# Helical minibinder interactions with a bacterial four-helix bundle

A tyrosine on one helix of the target, a bacterial four-helix bundle protein, touches side chains from both the first and second helices of an 88-residue minibinder. From this aromatic landmark the site runs past a glycine and a cysteine, between glutamates, and on to a leucine-rich patch.

Target sequence: MLKNYKELKVWQKAYQLCIAIYKVTKHFPNEERYGLTSQIRRSAVSVPSNIAEGYGRKTTQEYMHSLYIAYGSHCELETQIMLSKDLGYIKAEDFNDLQGWIAEVERMLKALITSLQKKHLNP

Starting binder sequence: SKSRKLKERIIKIAFRVLSRVYNIASDNPEMQREMMDRTFRRVRRFIRRFSKKLSREDSRKLFRIFRRLKRGFYKGDFEKVIKKLRKS

Computed backbone of the complex, before any changes:
Amino acid sequence: MLKNYKELKVWQKAYQLCIAIYKVTKHFPNEERYGLTSQIRRSAVSVPSNIAEGYGRKTTQEYMHSLYIAYGSHCELETQIMLSKDLGYIKAEDFNDLQGWIAEVERMLKALITSLQKKHLNP
Amino acid sequence: SKSRKLKERIIKIAFRVLSRVYNIASDNPEMQREMMDRTFRRVRRFIRRFSKKLSREDSRKLFRIFRRLKRGFYKGDFEKVIKKLRKS
Repeated sequence: MLKNYKELKVWQKAYQLCIAIYKVTKHFPNEERYGLTSQIRRSAVSVPSNIAEGYGRKTTQEYMHSLYIAYGSHCELETQIMLSKDLGYIKAEDFNDLQGWIAEVERMLKALITSLQKKHLNP
Repeated sequence: SKSRKLKERIIKIAFRVLSRVYNIASDNPEMQREMMDRTFRRVRRFIRRFSKKLSREDSRKLFRIFRRLKRGFYKGDFEKVIKKLRKS
């Protein structure tokens, strides 16, 4: 029996990804401090935050709404990381690791949204 | 050129992001519209930030492609427009 959002695997993976993002972006150029670095970190934090918020909602529709927001933030995070690699801010090995974790969280969010969508349509 | 390569990379990423958001909510038109509205704003802001690294010509072409995608979505033609733009 799940006791709270901390037991959701998607939340756990999103949280771990957020920590990895902070570690990688720590080495970004100083001129990005208030630009790309700040934006990436905001996107990374938004993912587990919205998963947790949605889990606490009363209805399936409210839960799904928060998860859609998390999914959008996750897509933005992927975009920012791809461009950061293209700009030379991230080593290929670190990028490959992040891309794998990004893909995993994306798949988990999709699966959860799809499951709730089926539950909503077929009570 | 460096500008053209960056423009093409931004286009690829924008297509990927917009397509993913479009597809995840395809069974819920009201949610799809809300999420696509958010995503278009985010992509536009991101493009604008990197436009300084593009030539004037590449920046203009990038925003033209972005506007075509946006109009395509609101006209119900998103899939057709993105398919056509990927071929060019």

All structures and binding effects here are computed, not measured, so however plausible they seem, they remain predictions.

In the starting design, binder I24, A25, M31 and M35 surround that tyrosine, target Y68. Binder R9, R16, R20 and R42 form salt bridges with the target's acidic side chains, while binder I13, F46 and F50 gather around target L83. Each mutation is made in the working design, meaning the best binder up to that point.

## Design 1: position 20

R to K at position 20 makes predicted affinity rise. In helix 1, the arginine lies against target C75 and forms a salt bridge with E78. Lysine keeps both interactions, adds contact with target Y71 and pairs with E106, while the backbone of binder I24 gains a hydrogen bond to target Q117. The shorter side chain probably places its charge better between the glutamates. K20 enters the working design.

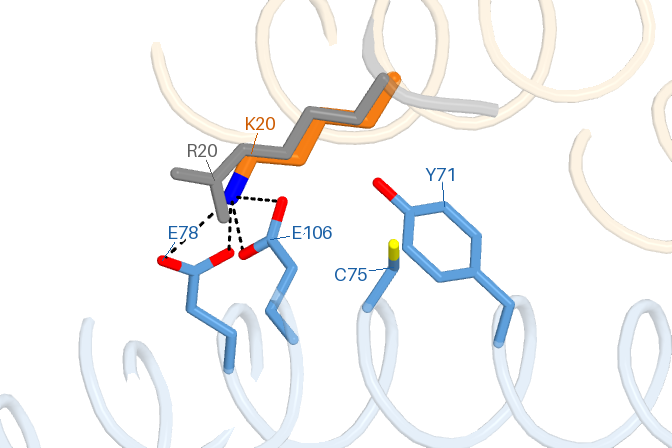
R to K at position 20, with the old side chain in gray, the new one in orange, and target Y71, C75, E78 and E106 in blue. In every panel, a dashed line is a polar contact in that particular model; a bond that most other predictions lack is treated as absent in the text.

## Design 2: position 31

With M to A at position 31, predicted affinity stays about level. The methionine, in helix 2, touches target H65 and Y68, whereas alanine reaches only Y68. This suggests that its contact with the histidine contributes little. The working design keeps M31.

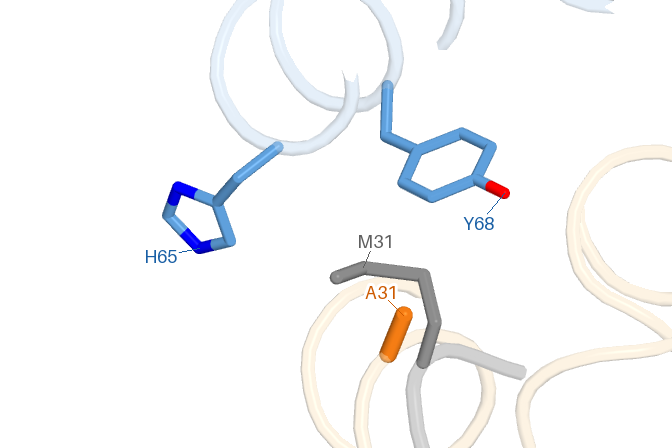
M to A at position 31, beside target H65 and Y68.

## Design 3: position 49

R to V at position 49 leaves predicted affinity essentially unchanged. This helix 2 arginine forms a salt bridge with target E32 and rests on G35, but valine only grazes target Q39. Binder R45 also comes close to the like charge of target R42. The salt bridge appears dispensable, as solvent-exposed ones often are, but the mutation is not adopted.

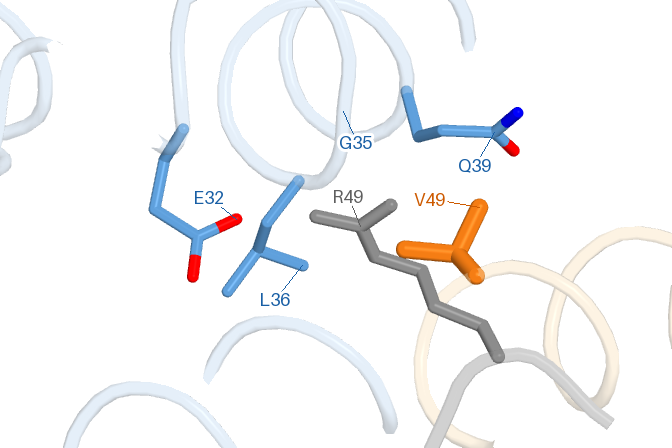
R to V at position 49, with target E32, G35, L36 and Q39.

## Design 4: position 39

After T to R at position 39, predicted affinity rises. Threonine makes no lasting contact with the target from this part of helix 2. Arginine is long enough to lie over target G72 and form a salt bridge with E76. Glycine's lack of a side chain likely leaves room for this approach to the acidic middle of the site. R39 is carried forward.

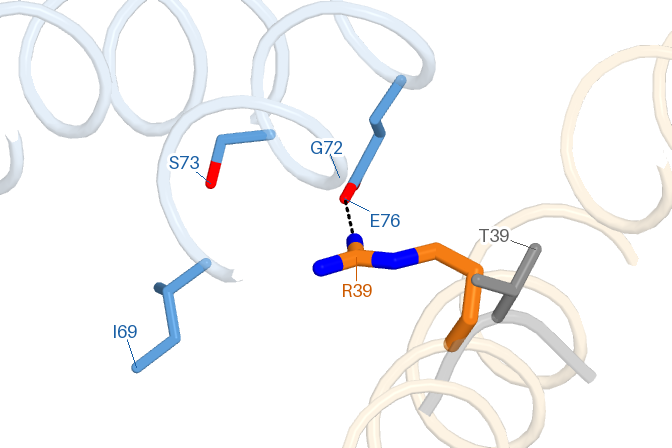
T to R at position 39, near target I69, G72, S73 and E76.

## Design 5: position 20

K to E at position 20 causes predicted affinity to fall. The lysine's salt bridges with target E78 and E106 disappear. Glutamate still touches target C75, hydrogen-bonds to Y71 and pairs with K110, but it also puts a negative charge beside E106. Elsewhere, binder I13 and R16 lose target M82, and binder F46 loses target T79. The new polar contacts apparently cannot offset reversing the charge in an acidic neighborhood, and K20 stays.

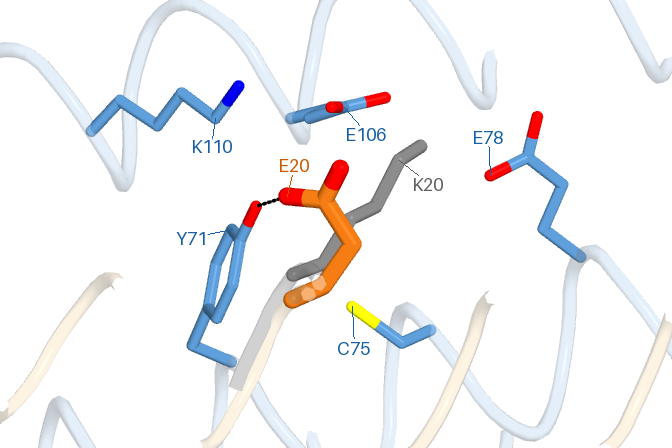
K to E at position 20, among target Y71, C75, E78, E106 and K110.

## Design 6: position 24

On mutating I to L at position 24, predicted affinity falls. From helix 1, isoleucine contacts target Y68, Y71 and I113, and its backbone hydrogen-bonds to Q117. Leucine retains only the tyrosines, although binder R49 gains a hydrogen bond to target Q39. Since the side chains are isomers, the placement of the branch seems to matter more than size. I24 is retained.

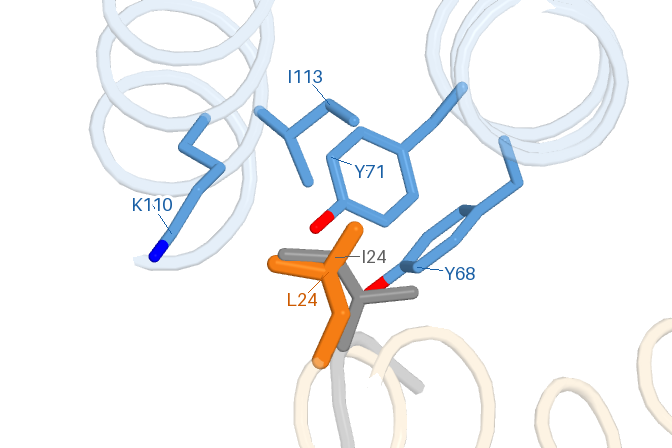
I to L at position 24, with target Y68, Y71, K110 and I113.

## Design 7: position 50

F to M at position 50 brings a rise in predicted affinity. The phenylalanine, in helix 2, sits against target L36 and L83, while methionine touches only L83. Binder I13 also loses target M82, and binder K20 packs less against target Y71 and E106. These losses do not explain the gain, though a flexible side chain may settle more easily into the leucine patch than a rigid ring. M50 joins the working design.

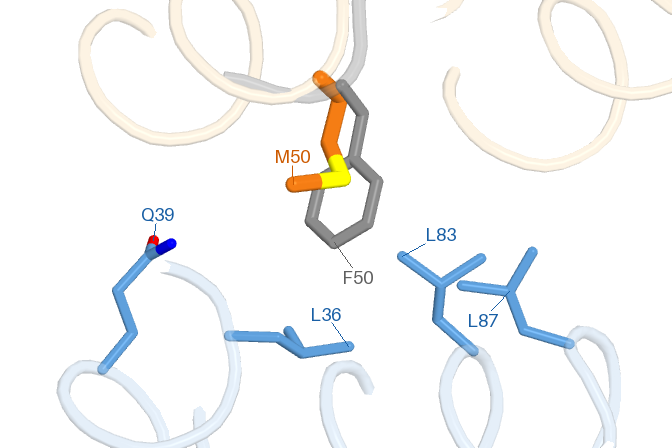
F to M at position 50, near target L36, Q39, L83 and L87.

## Design 8: position 31

With M to Y at position 31, predicted affinity falls. Tyrosine preserves methionine's contacts with target H65 and Y68, reaches Q61 and hydrogen-bonds to its backbone. Binder N28 gains a hydrogen bond to target Y68, and binder K20 regains its packing, but binder M35 loses target H65. The added contacts do not account for the result. Since alanine is tolerated here, the ring may simply be too bulky for its neighbors. M31 remains.

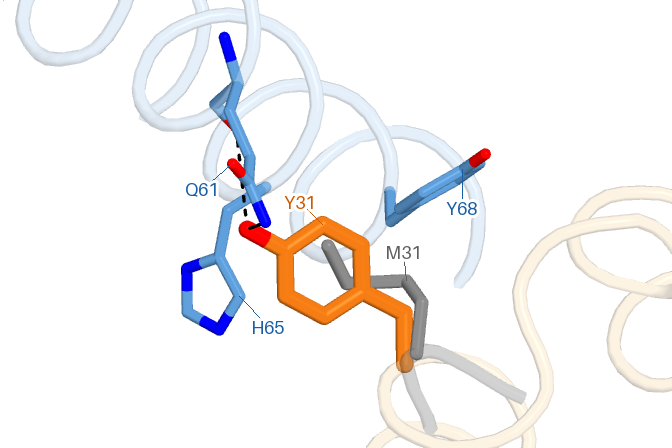
M to Y at position 31, beside target Q61, H65 and Y68.

## Design 9: position 49

R to V at position 49, now in a binder carrying R39 and M50, makes predicted affinity rise. Here the arginine only leans on target Q39, with no salt bridge to surrender, and valine fits against both G35 and Q39. Binder V17 and R39 gain packing against target E76, while binder R9 and R16 lose theirs against target D86 and M82, respectively. The same mutation is neutral in design 3, so its value seems to depend on context, perhaps the adjacent M50. V49 is adopted.

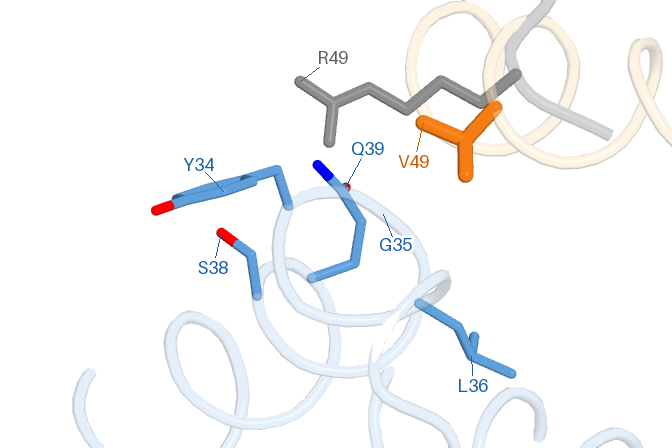
R to V at position 49, with target Y34, G35, L36, S38 and Q39.

## Design 10: position 35

M to H at position 35 has little effect on predicted affinity. Both side chains reach from helix 2 to target H65, Y68 and I69. Histidine adds a hydrogen bond to target H65, but binder E34 loses its own to that residue, so the changes may cancel. Binder M31 also picks up target Q61. The working design keeps M35.

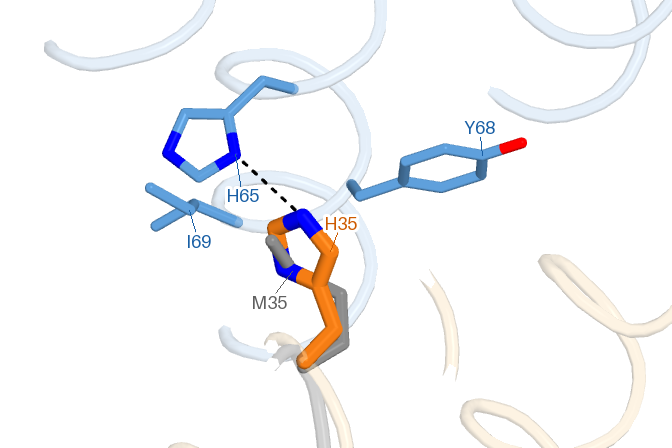
M to H at position 35, near target H65, Y68 and I69.

## Design 11: position 25

After A to Y at position 25, predicted affinity falls sharply. The small helix 1 alanine sits directly against target Y68. Tyrosine also touches Y68 and hydrogen-bonds to its backbone, but binder I24 loses contact with that residue, and binder V17 and R39 no longer pack against target E76. A large ring in this close junction probably wedges the helices apart. A25 stays.

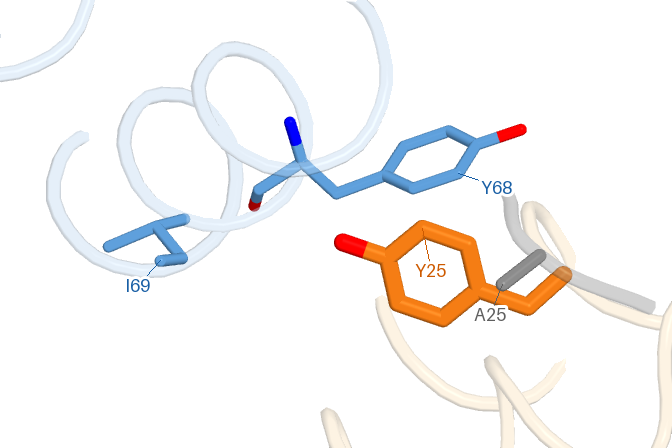
A to Y at position 25, beside target Y68 and I69.

## Design 12: position 65

For I to A at position 65, predicted affinity holds steady. This position is in binder helix 3, and neither side chain makes sustained contact with the target, which fits the neutral result. The mutation is not carried forward.

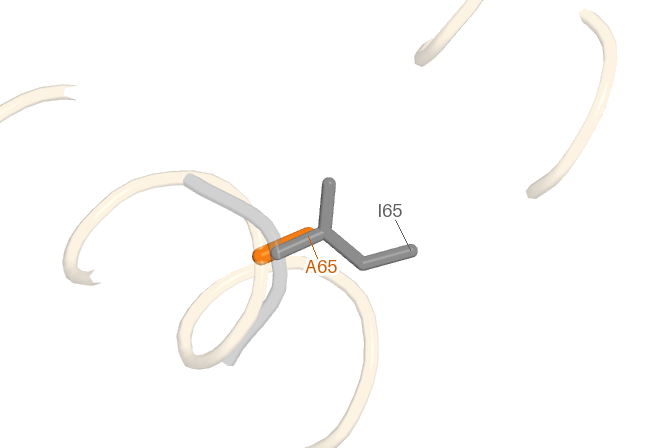
I to A at position 65, with no target residue close enough to draw.

## Design 13: position 33

R to K at position 33 leaves predicted affinity about where it is. Although helix 2 forms much of the interface, neither residue engages the target consistently from here, and the positive charge is conserved. Binder R33 remains.

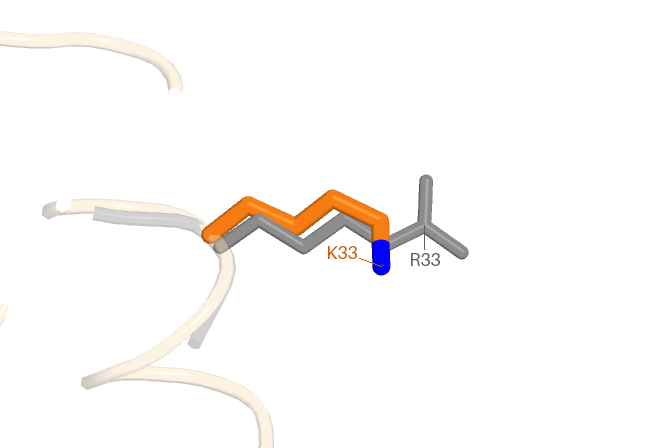
R to K at position 33, too far from the target for any of its residues to appear.

## Design 14: position 10

I to T at position 10 produces a fall in predicted affinity. The helix 1 isoleucine has no stable target contact, and threonine merely brushes target L83. Packing shifts elsewhere: binder L6, R9 and I13 gain it with target L87, D86 and M82, respectively, while binder R16 loses it with target T79, and binder V17 and R39 with target E76. Isoleucine may support the binder's own core and so help seat its helices. I10 is kept.

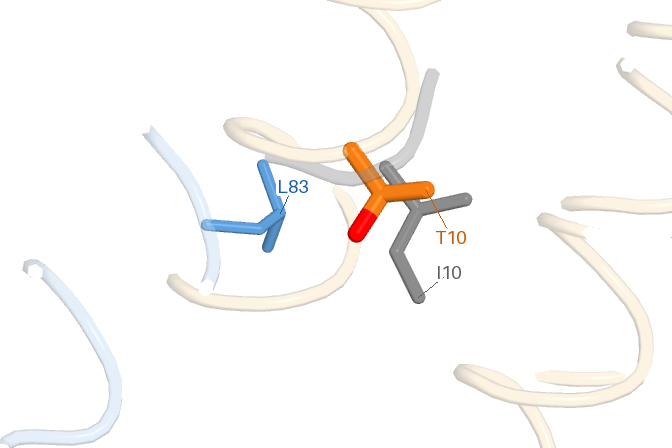
I to T at position 10, with target L83.

## Design 15: position 6

With L to K at position 6, predicted affinity falls. Leucine, early in helix 1, lightly touches target L83 and L87, while lysine makes no persistent contact. So faint an interaction is an incomplete explanation, but a charge may be poorly suited to the rim of this hydrophobic patch. L6 stays.

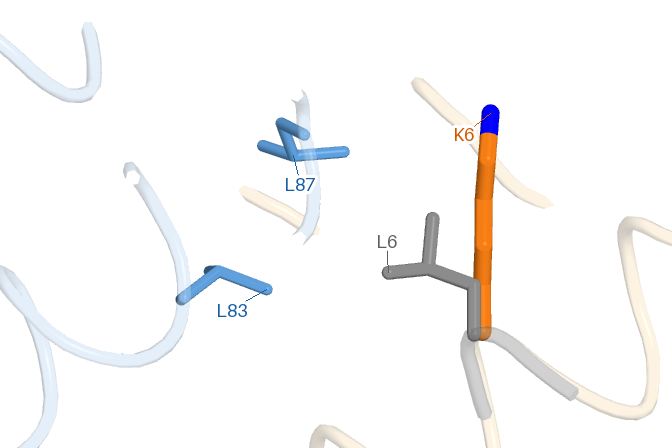
L to K at position 6, near target L83 and L87.

## Design 16: position 9

R to F at position 9 barely moves predicted affinity. The helix 1 arginine forms a salt bridge with target D86, whereas phenylalanine lies against target M82, L83 and D86. Nonpolar packing seems to be a roughly even trade for the charge pair. The working design retains R9.

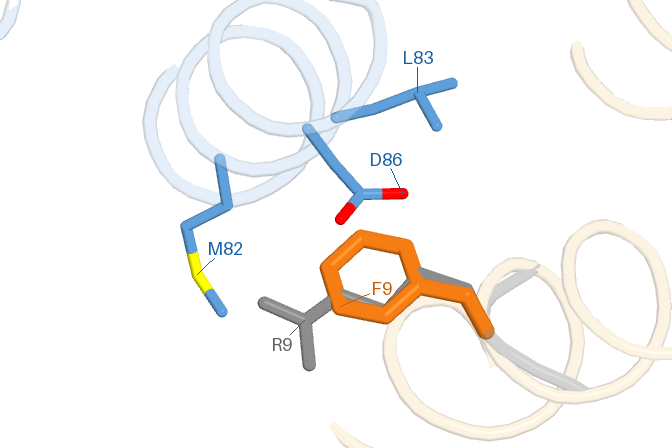
R to F at position 9, beside target M82, L83 and D86.

## Design 17: position 46

Following F to G at position 46, predicted affinity is much the same. The ring reaches from helix 2 to target Q80 and L83, and glycine keeps neither contact. Binder R9 gains packing against target D86, while binder V17 and R39 lose theirs against target E76. The contacts do not explain why removing so much side chain costs so little. F46 is kept.

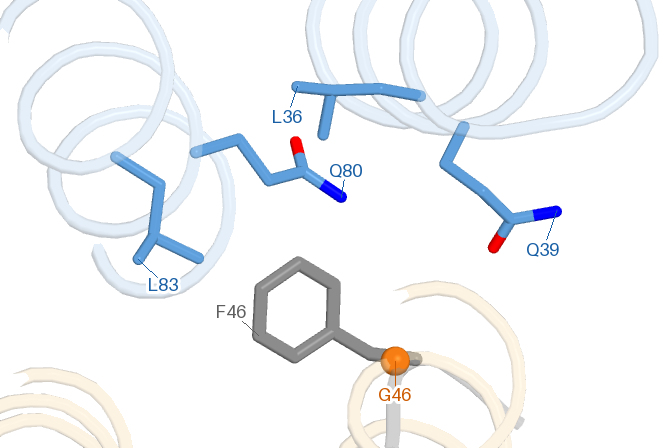
F to G at position 46, with target L36, Q39, Q80 and L83.

## Design 18: position 45

R to S at position 45 gives no clear change in predicted affinity. This helix 2 arginine rests on target Q39, close to the positive charge of target R42. Serine removes that pairing of like charges and hydrogen-bonds to Q39, perhaps just making up for the lost packing. Binder R45 remains.

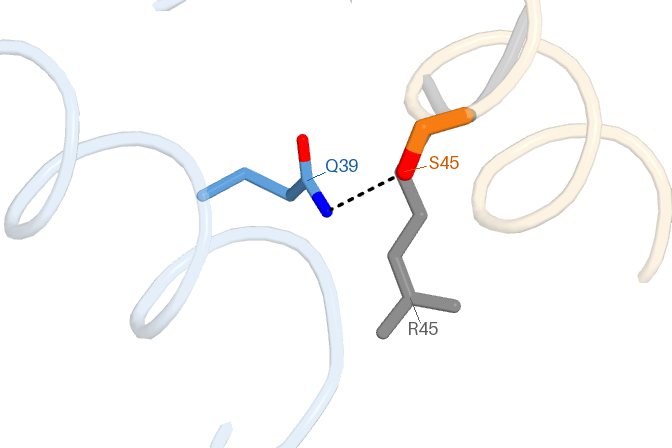
R to S at position 45, next to target Q39.

## Design 19: position 39

With R to Y at position 39, predicted affinity falls steeply. Tyrosine still covers target G72 and E76, and it hydrogen-bonds to S73 and the backbone of I69, but the salt bridge with E76 is gone. Binder M50 gains target L36, while binder M35 loses target H65. Uncharged threonine also fares worse than arginine, so the lost charge is a likely cause, possibly compounded by the ring's bulk. R39 stays.

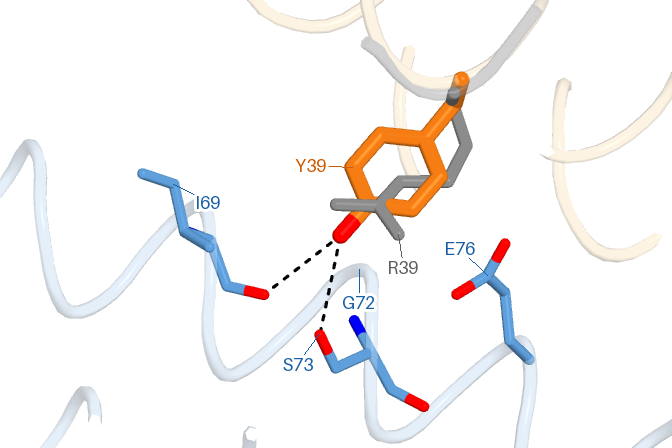
R to Y at position 39, among target I69, G72, S73 and E76.

## The resulting binder

The best overall is design 9, which combines R to K at position 20, T to R at position 39, R to V at position 49 and F to M at position 50. Its predicted affinity is far above that of the starting design, and its interface is modelled with confidence.

Final binder sequence: SKSRKLKERIIKIAFRVLSKVYNIASDNPEMQREMMDRRFRRVRRFIRVMSKKLSREDSRKLFRIFRRLKRGFYKGDFEKVIKKLRKS

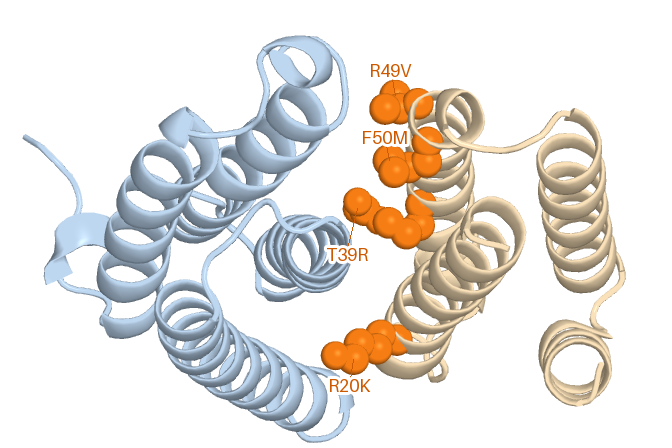
The whole final complex, with the target in pale blue, the binder in pale orange and the side chains that differ from the start as orange spheres.

## What this target wants from a binder

The predictions favor positive side chains facing the acidic middle of the site: lysine at binder position 20 for target E78 and E106, and arginine at 39 for target E76. Binder R16 and R42 also pair with these glutamates, though neither is tested by mutation. Around target Y68, the preference is for a close nonpolar fit, with isoleucine at binder position 24 and a small residue at 25.

Toward the leucine patch, the predictions favor methionine at binder position 50 and, with R39 and M50 present, valine at 49. Binder L6 and I10 are best left hydrophobic despite making little direct contact. Binder positions 9, 33, 35, 45, 46 and 65 each tolerate the one substitution tried.

The changes to avoid, because predicted affinity falls, are above all tyrosine at binder position 25 or 39, followed by tyrosine at 31, a negative charge at 20, leucine at 24 and polar residues at 6 or 10. Each of those tyrosines adds hydrogen bonding, which suggests that matching charge and shape matters more on this surface than accumulating contacts.